# Interface mutations in a nanobody designed against HPr

The starting design was a 114-residue nanobody modelled against HPr, a phosphotransferase system protein from Bacillaceae, where it lay across a set of strands and nearby loops. All structures and outcomes described here were computed, and none was confirmed by experiment.

Target sequence: MNGIISSSVVVRNRFSFRKMLEIHQAVKKYNGTLYLSSQQKVVDASSLTKLVSFLLTVEQQTSLKIILEGNDTETHLEQFRRMLANETSIVNRNLIESSDSFQM

Starting nanobody sequence: QVQLVESGGGLVQAEGSLRLSCLVSGDTSGALFMGWYRQAPGKQREFVARINVGDKINYADSVRGRFTISKDNSKKTLYLQMGSLQPEDTAVYYCRLVSFSSYWGQGTQVTVSS

Predicted complex (target, then binder):
């Protein structure tokens, strides 16, 4: 089941390098794509260098969107959300075009 | 808002080549990916190729090796270079941009004669 799902969180604490590596490693194991979005910037988290650069610029008390594309998106979104629980507070969750004839 | 305008379609003989262009206007800073889809007469619209914000590229199996997607950010243009065209590639080709909304162009007709 391929789809796109997102969840908005508010950044409460800065991301450590250890956390950034944890996110990247989890992304490499996911058969899909994790995007992160803040202030009209978007990154594909599969590139460690771009992920680090993106997260270093994210301000506290701003919205961060966690966007997953691929299979089992709801399960994996919850896993990624729990991974970020010390740094963020959840706001809402939306489905993005899960019913389209979208293919990877 | 985002607008997409396709061009470059036409009539071409089998084994020929065409290059499609999609001019993107508006604010694209939140785009996740852009891509090409096609719809043949009597069939559902199908995926052809896409490139995401990280420059990861995917192709449908039916076009891999024959089609090449690329982009030129300075010209805000997405391209589809189509080679080794066959009659079954005949379709209306649509440009798509996905952010939190999906944007579609009006399409450009590609007709491949035998």

Residues are numbered sequentially along each chain, not by an antibody scheme. In the binder's CDR1, Ser29 rested against target Gln40, Leu32 against target Tyr35 and Ile67, and Phe33 against target Ile4. In CDR2, Arg50 formed a salt bridge with target Glu69, Asn52 hydrogen-bonded to target Tyr35 and Asp44, and Val53 lay on target Tyr35 and Val42. In CDR3, Arg96 paired with target Glu97 and Asp100, while Phe100 covered target Lys65, Ile67 and Ile96. Framework Phe47 met target Gln103.

## S29F and L32Y

According to the prediction, the variant with S29F and L32Y bound far worse than the starting design, which remained the current lead. It could not be placed reliably, so its contacts were unknown. The aromatic rings may have been too bulky beside target Gln40, Tyr35 and Ile67, but neither mutation could be blamed individually.

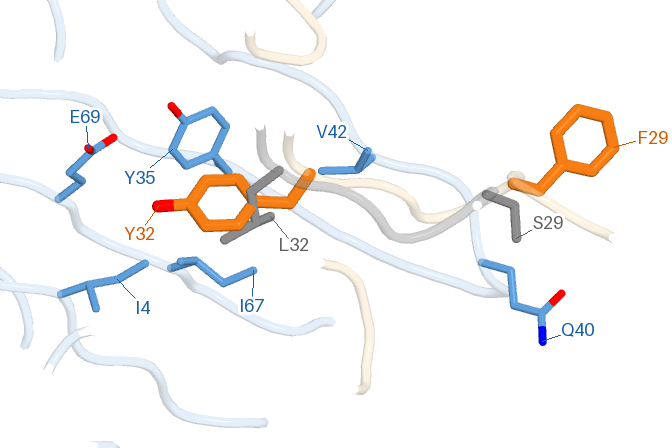
S29F and L32Y are shown near target Tyr35, Gln40 and Ile67, with old side chains in gray, new ones in orange and target residues in blue. Each close-up shows one of several predicted models, with close polar atoms joined by dashes; the text follows the consensus of the predictions, so the two can differ.

## V98R

Next to the current lead, the V98R variant was predicted to bind better, and it became the lead. In CDR3, valine had grazed target Ile4 and Glu97, and arginine only grazed Ile4, so the contacts did not explain the gain. A positive charge may have suited the nearby acidic stretch of the target.

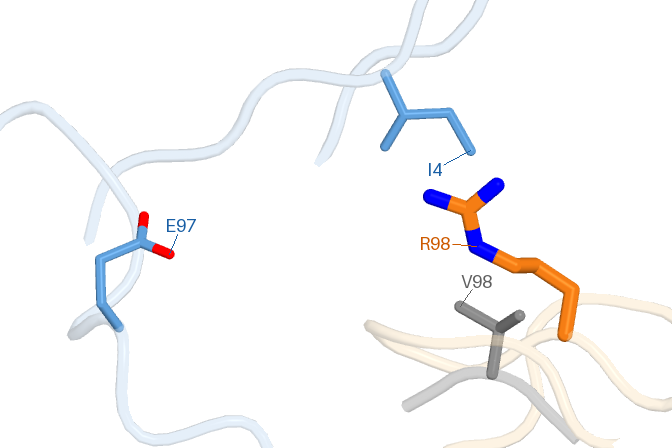
V98R is shown with target Ile4 and Glu97.

## F33W and K56R

The computed effect of F33W with K56R on binding was positive, and both were carried forward. Binder Phe33, by then only brushing target Tyr35 and Glu69, became a tryptophan that hydrogen-bonded to Glu69, which phenylalanine's ring cannot do. In CDR2, Lys56 had lain loosely by target Gly32, Thr33 and Asp44, whereas arginine's broader charged group made a hydrogen bond to Thr33 and a salt bridge with Asp44.

Elsewhere, binder Arg98 settled onto target Ile4, and binder Gly30 lost a backbone hydrogen bond to target Gln40. Either mutation, or both, could have supplied the gain.

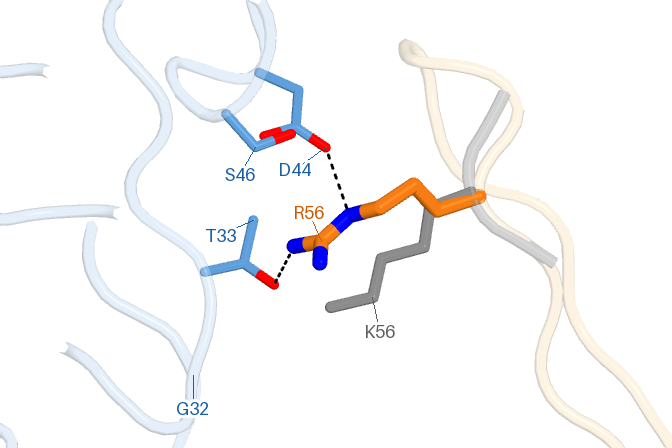
K56R is shown with target Gly32, Thr33, Asp44 and Ser46.

## G30W and R98Y

In the model, the variant with G30W and R98Y engaged the target about as strongly as the current lead did, and it was not retained. Like glycine, binder Trp30 hardly met target Gln40 and Val42. Binder Tyr98 still lay against target Ile4 but lacked arginine's hydrogen bond to target Ser98 and salt bridge with target Asp100. New contacts may have compensated: binder Ser29 and Tyr37 hydrogen-bonded to the target backbone at Gln40 and Ser101, respectively, and binder Arg56 leaned on target Thr33.

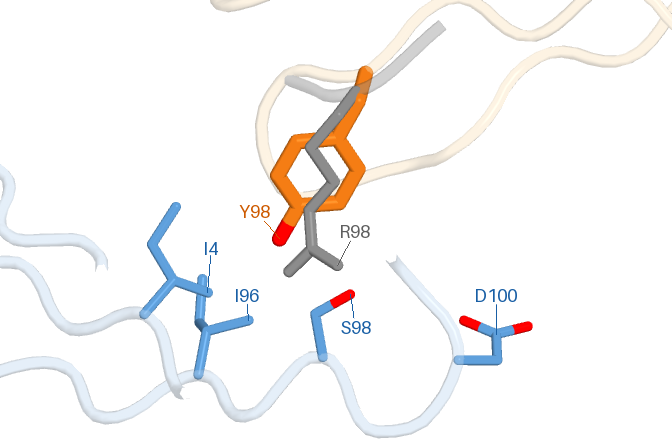
R98Y is shown with target Ile4, Ile96, Ser98 and Asp100.

## R98N

For R98N, predicted binding was lower, and the lead kept its arginine. The contacts with target Ile4, Ser98 and Asp100 disappeared with nothing lasting in their place, probably because the short, neutral asparagine could not reach these partners.

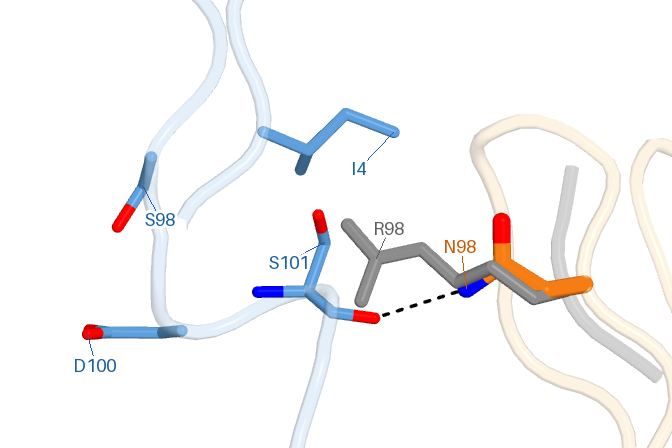
R98N is shown with target Ile4, Ser98, Asp100 and Ser101.

## R98E and S101R

The binder with R98E and S101R was a weaker predicted hit than the current lead and was set aside. Binder Glu98 merely skimmed target Ile4, without arginine's bonds to target Ser98 and Asp100, and binder Arg96 also lost its salt bridge to that aspartate. Binder position 101 made no persistent contact as serine or arginine, so the added positive charge did not appear to replace the one removed.

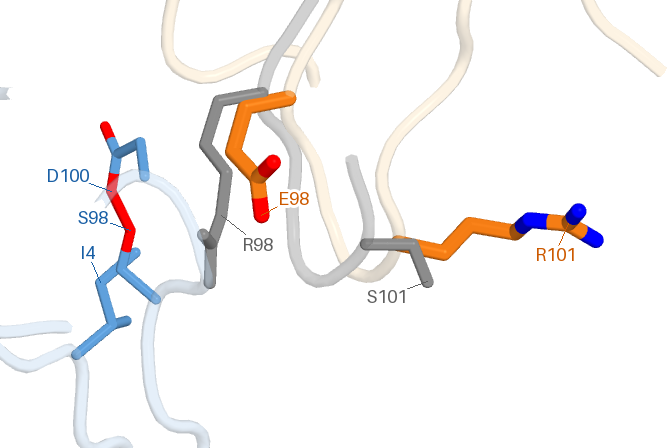
R98E and S101R are shown with target Ile4, Ser98 and Asp100.

## V53R

The prediction had the V53R variant binding far worse than the current lead, so valine stayed. This CDR2 residue had rested on target Tyr35, whereas arginine lay against target Val42 instead. A compact nonpolar side chain probably suited this largely hydrophobic patch better than a long charged one, which is costly to shield from water.

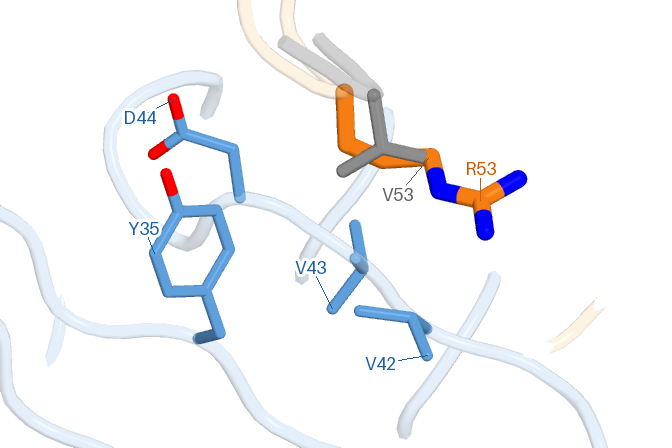
V53R is shown with target Tyr35, Val42, Val43 and Asp44.

## R98E

Compared with the current lead, the variant with R98E alone was expected to bind worse and was dropped. Glutamate maintained contact with target Ile4 but gave up the bonds to target Ser98 and Asp100. Touching the isoleucine was apparently not enough when a negative charge was brought near the aspartate.

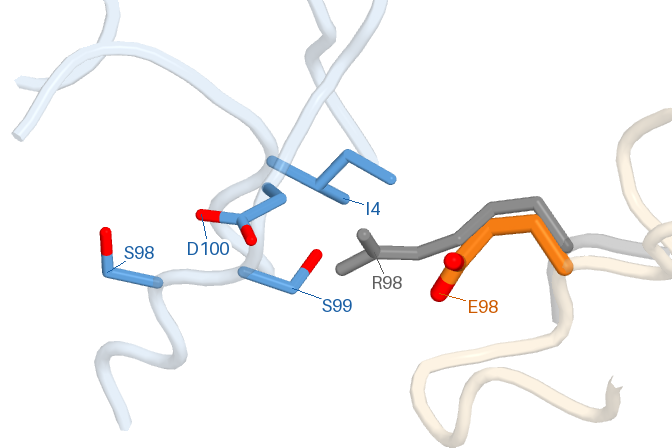
R98E is shown with target Ile4, Ser98, Ser99 and Asp100.

## R56G

The modelled effect of R56G was strongly negative, and the lead was unchanged. Glycine lost the hydrogen bond to target Thr33 and the salt bridge with target Asp44, and it may also have loosened CDR2. This suggested that binder Arg56 mattered, without establishing how much it had added over lysine.

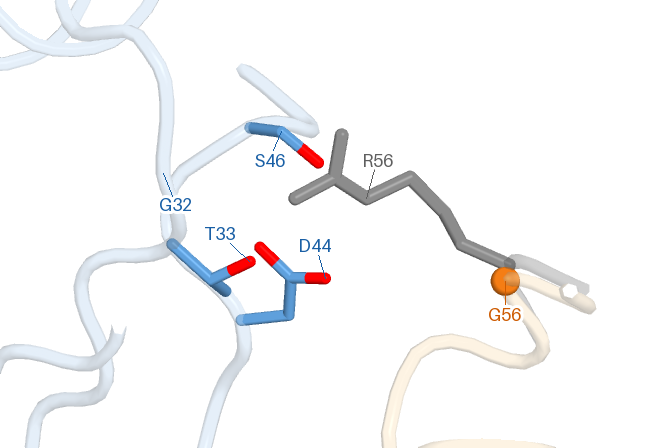
R56G is shown with target Gly32, Thr33, Asp44 and Ser46.

## S29R

The S29R variant was predicted to engage the target about as strongly as the current lead did, and it was not adopted. Serine and arginine each rested against target Gln40 and hydrogen-bonded to it, so the extra length and charge found no new partner in this part of CDR1.

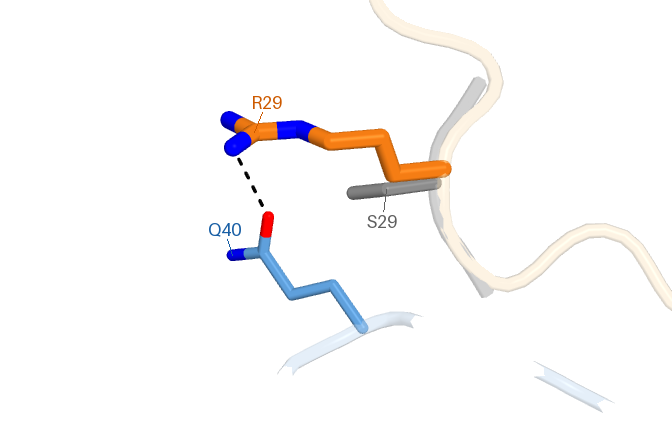
S29R is shown with target Gln40.

## R98D

For R98D, computed binding was much lower, and the mutation was discarded. Arginine had contacted target Ile4, Ser98 and Asp100, but the variant had no dependable placement for comparison. Aspartate plausibly combined the short reach of asparagine with the unfavorable charge of glutamate.

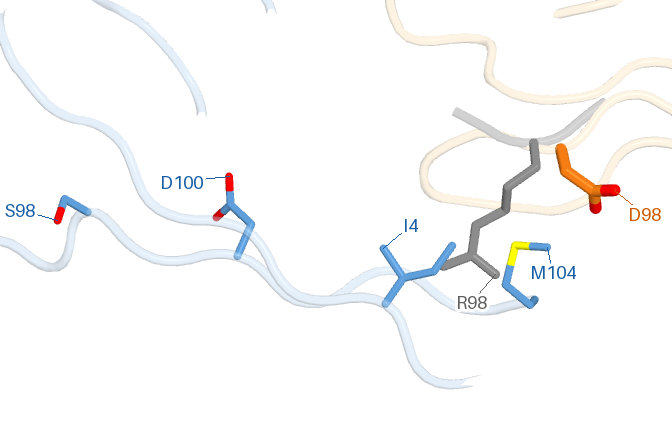
R98D is shown with target Ile4, Ser98, Asp100 and Met104.

## R56Y and R96Y

With R56Y and R96Y, the binder was a far weaker predicted hit than the current lead, which stood. Binder Arg56 had bonded to target Thr33 and Asp44, and binder Arg96 to target Asp100. The variant's position was uncertain, but neutral tyrosines could not have reproduced either salt bridge. The cost of each mutation could not be separated.

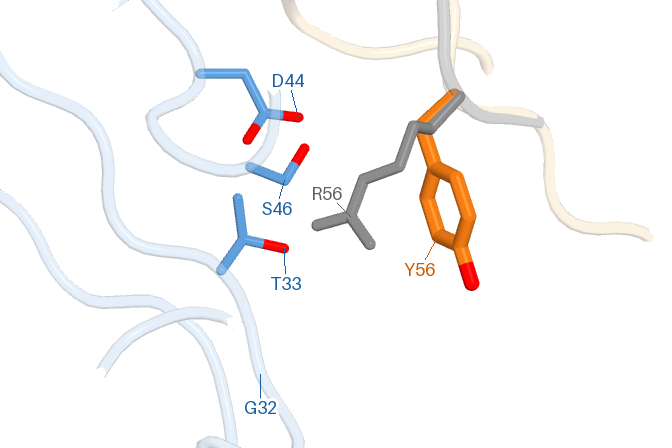
R56Y is shown with target Thr33 and Asp44, with the variant laid onto the earlier design's pose.

## F100L

According to the model, the F100L variant bound better than the current lead, which it replaced. Although well seated in the starting design, binder Phe100 by then made only glancing contact with target Ser6 and Leu95. Leucine nestled against target Ser6, Lys65 and Ile67, suggesting that a smaller, branched hydrophobic side chain fitted this strand surface better than a flat ring.

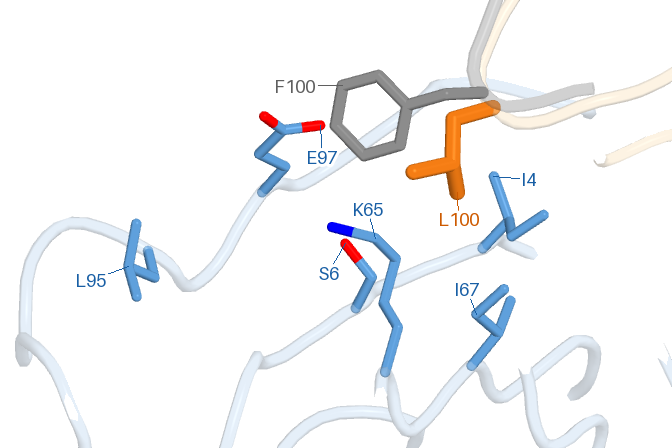
F100L is shown with target Ser6, Lys65, Ile67 and Leu95.

## G54K

Beside the current lead, the G54K variant was predicted to bind far worse, and glycine was kept. This CDR2 residue had lightly touched target Asp44 and Lys50, and the variant yielded no trustworthy arrangement. Crowding, repulsion from target Lys50 or strain in a turn that needed glycine were all possible causes.

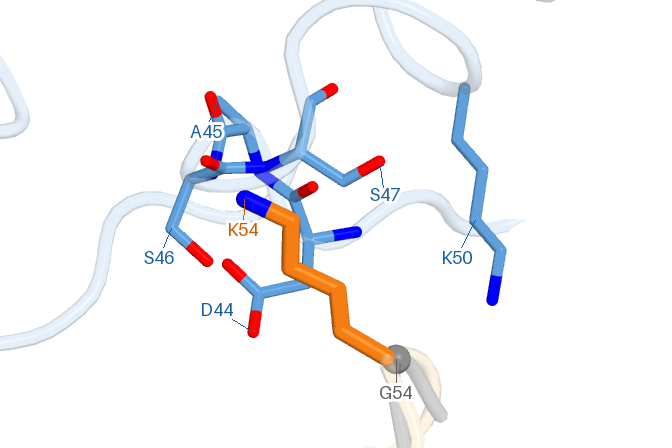
G54K is shown with target Asp44, Ser46 and Lys50, with the variant superimposed on the earlier design's pose.

## S99A

The expected effect of S99A on binding was roughly neutral, and the lead kept its serine. Binder Ser99 had only brushed target Ile4, and alanine made no consistent contact, so this CDR3 hydroxyl seemed to contribute little.

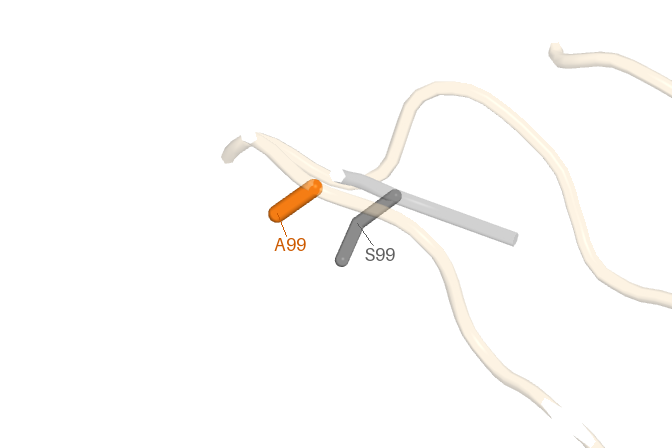
S99A is shown with no target residue close enough to be drawn.

## R98I

In the prediction, the R98I variant engaged the target less strongly than the current lead did, and it was not kept. In this lead, binder Arg98 lay against target Ile4 without its earlier polar bonds, while isoleucine scarcely reached that residue. Like the original valine, it may have been too short, and it offered no charge to complement the acidic surroundings.

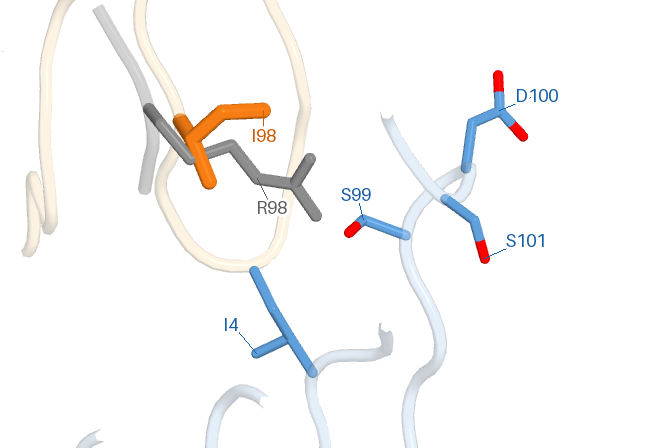
R98I is shown with target Ile4, Ser99, Asp100 and Ser101.

## The design carrying F33W, K56R, V98R and F100L

The best design overall combined F33W, K56R, V98R and F100L. It was predicted to bind far better than the starting design, with a confidently modelled interface.

Final nanobody sequence: QVQLVESGGGLVQAEGSLRLSCLVSGDTSGALWMGWYRQAPGKQREFVARINVGDRINYADSVRGRFTISKDNSKKTLYLQMGSLQPEDTAVYYCRLRSLSSYWGQGTQVTVSS

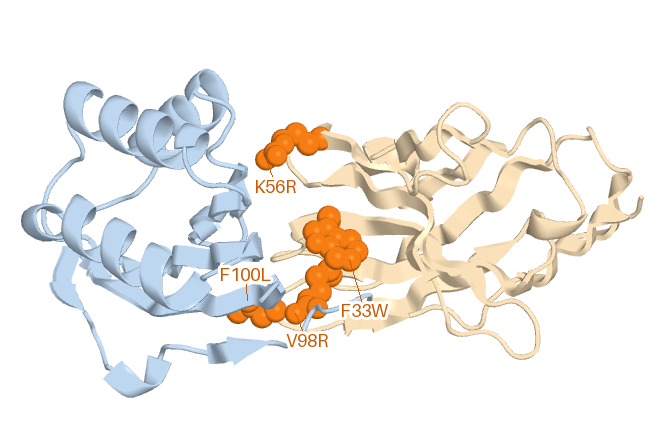
The whole final complex is shown with the target in pale blue, the binder in pale orange and the side chains that differ from the start as orange spheres.

The predictions favored a binder that covered the target's strands with compact hydrophobic side chains: Leu32 on target Tyr35 and Ile67, Val53 on target Tyr35 and Val42, and Leu100 on target Ser6, Lys65 and Ile67. They also favored giving target Glu69 and Asp44 both a positive charge and a hydrogen-bond donor. Binder Arg50 and Trp33 served the glutamate, and binder Arg56 and Asn52 the aspartate, although of these only position 56 was varied alone.

At binder position 98, the predictions preferred a long, non-acidic side chain able to reach target Ile4. Arginine did this, and tyrosine kept pace in the company of G30W. Binder positions 29 and 99 tolerated arginine and alanine, respectively, without benefit.

The changes to avoid in the binder, on this computed evidence, were short or acidic residues at 98, arginine at 53, lysine in place of Gly54 and removal of the Arg56 side chain. Paired aromatic replacements at 29 and 32, or at 56 and 96, were also strongly disfavored.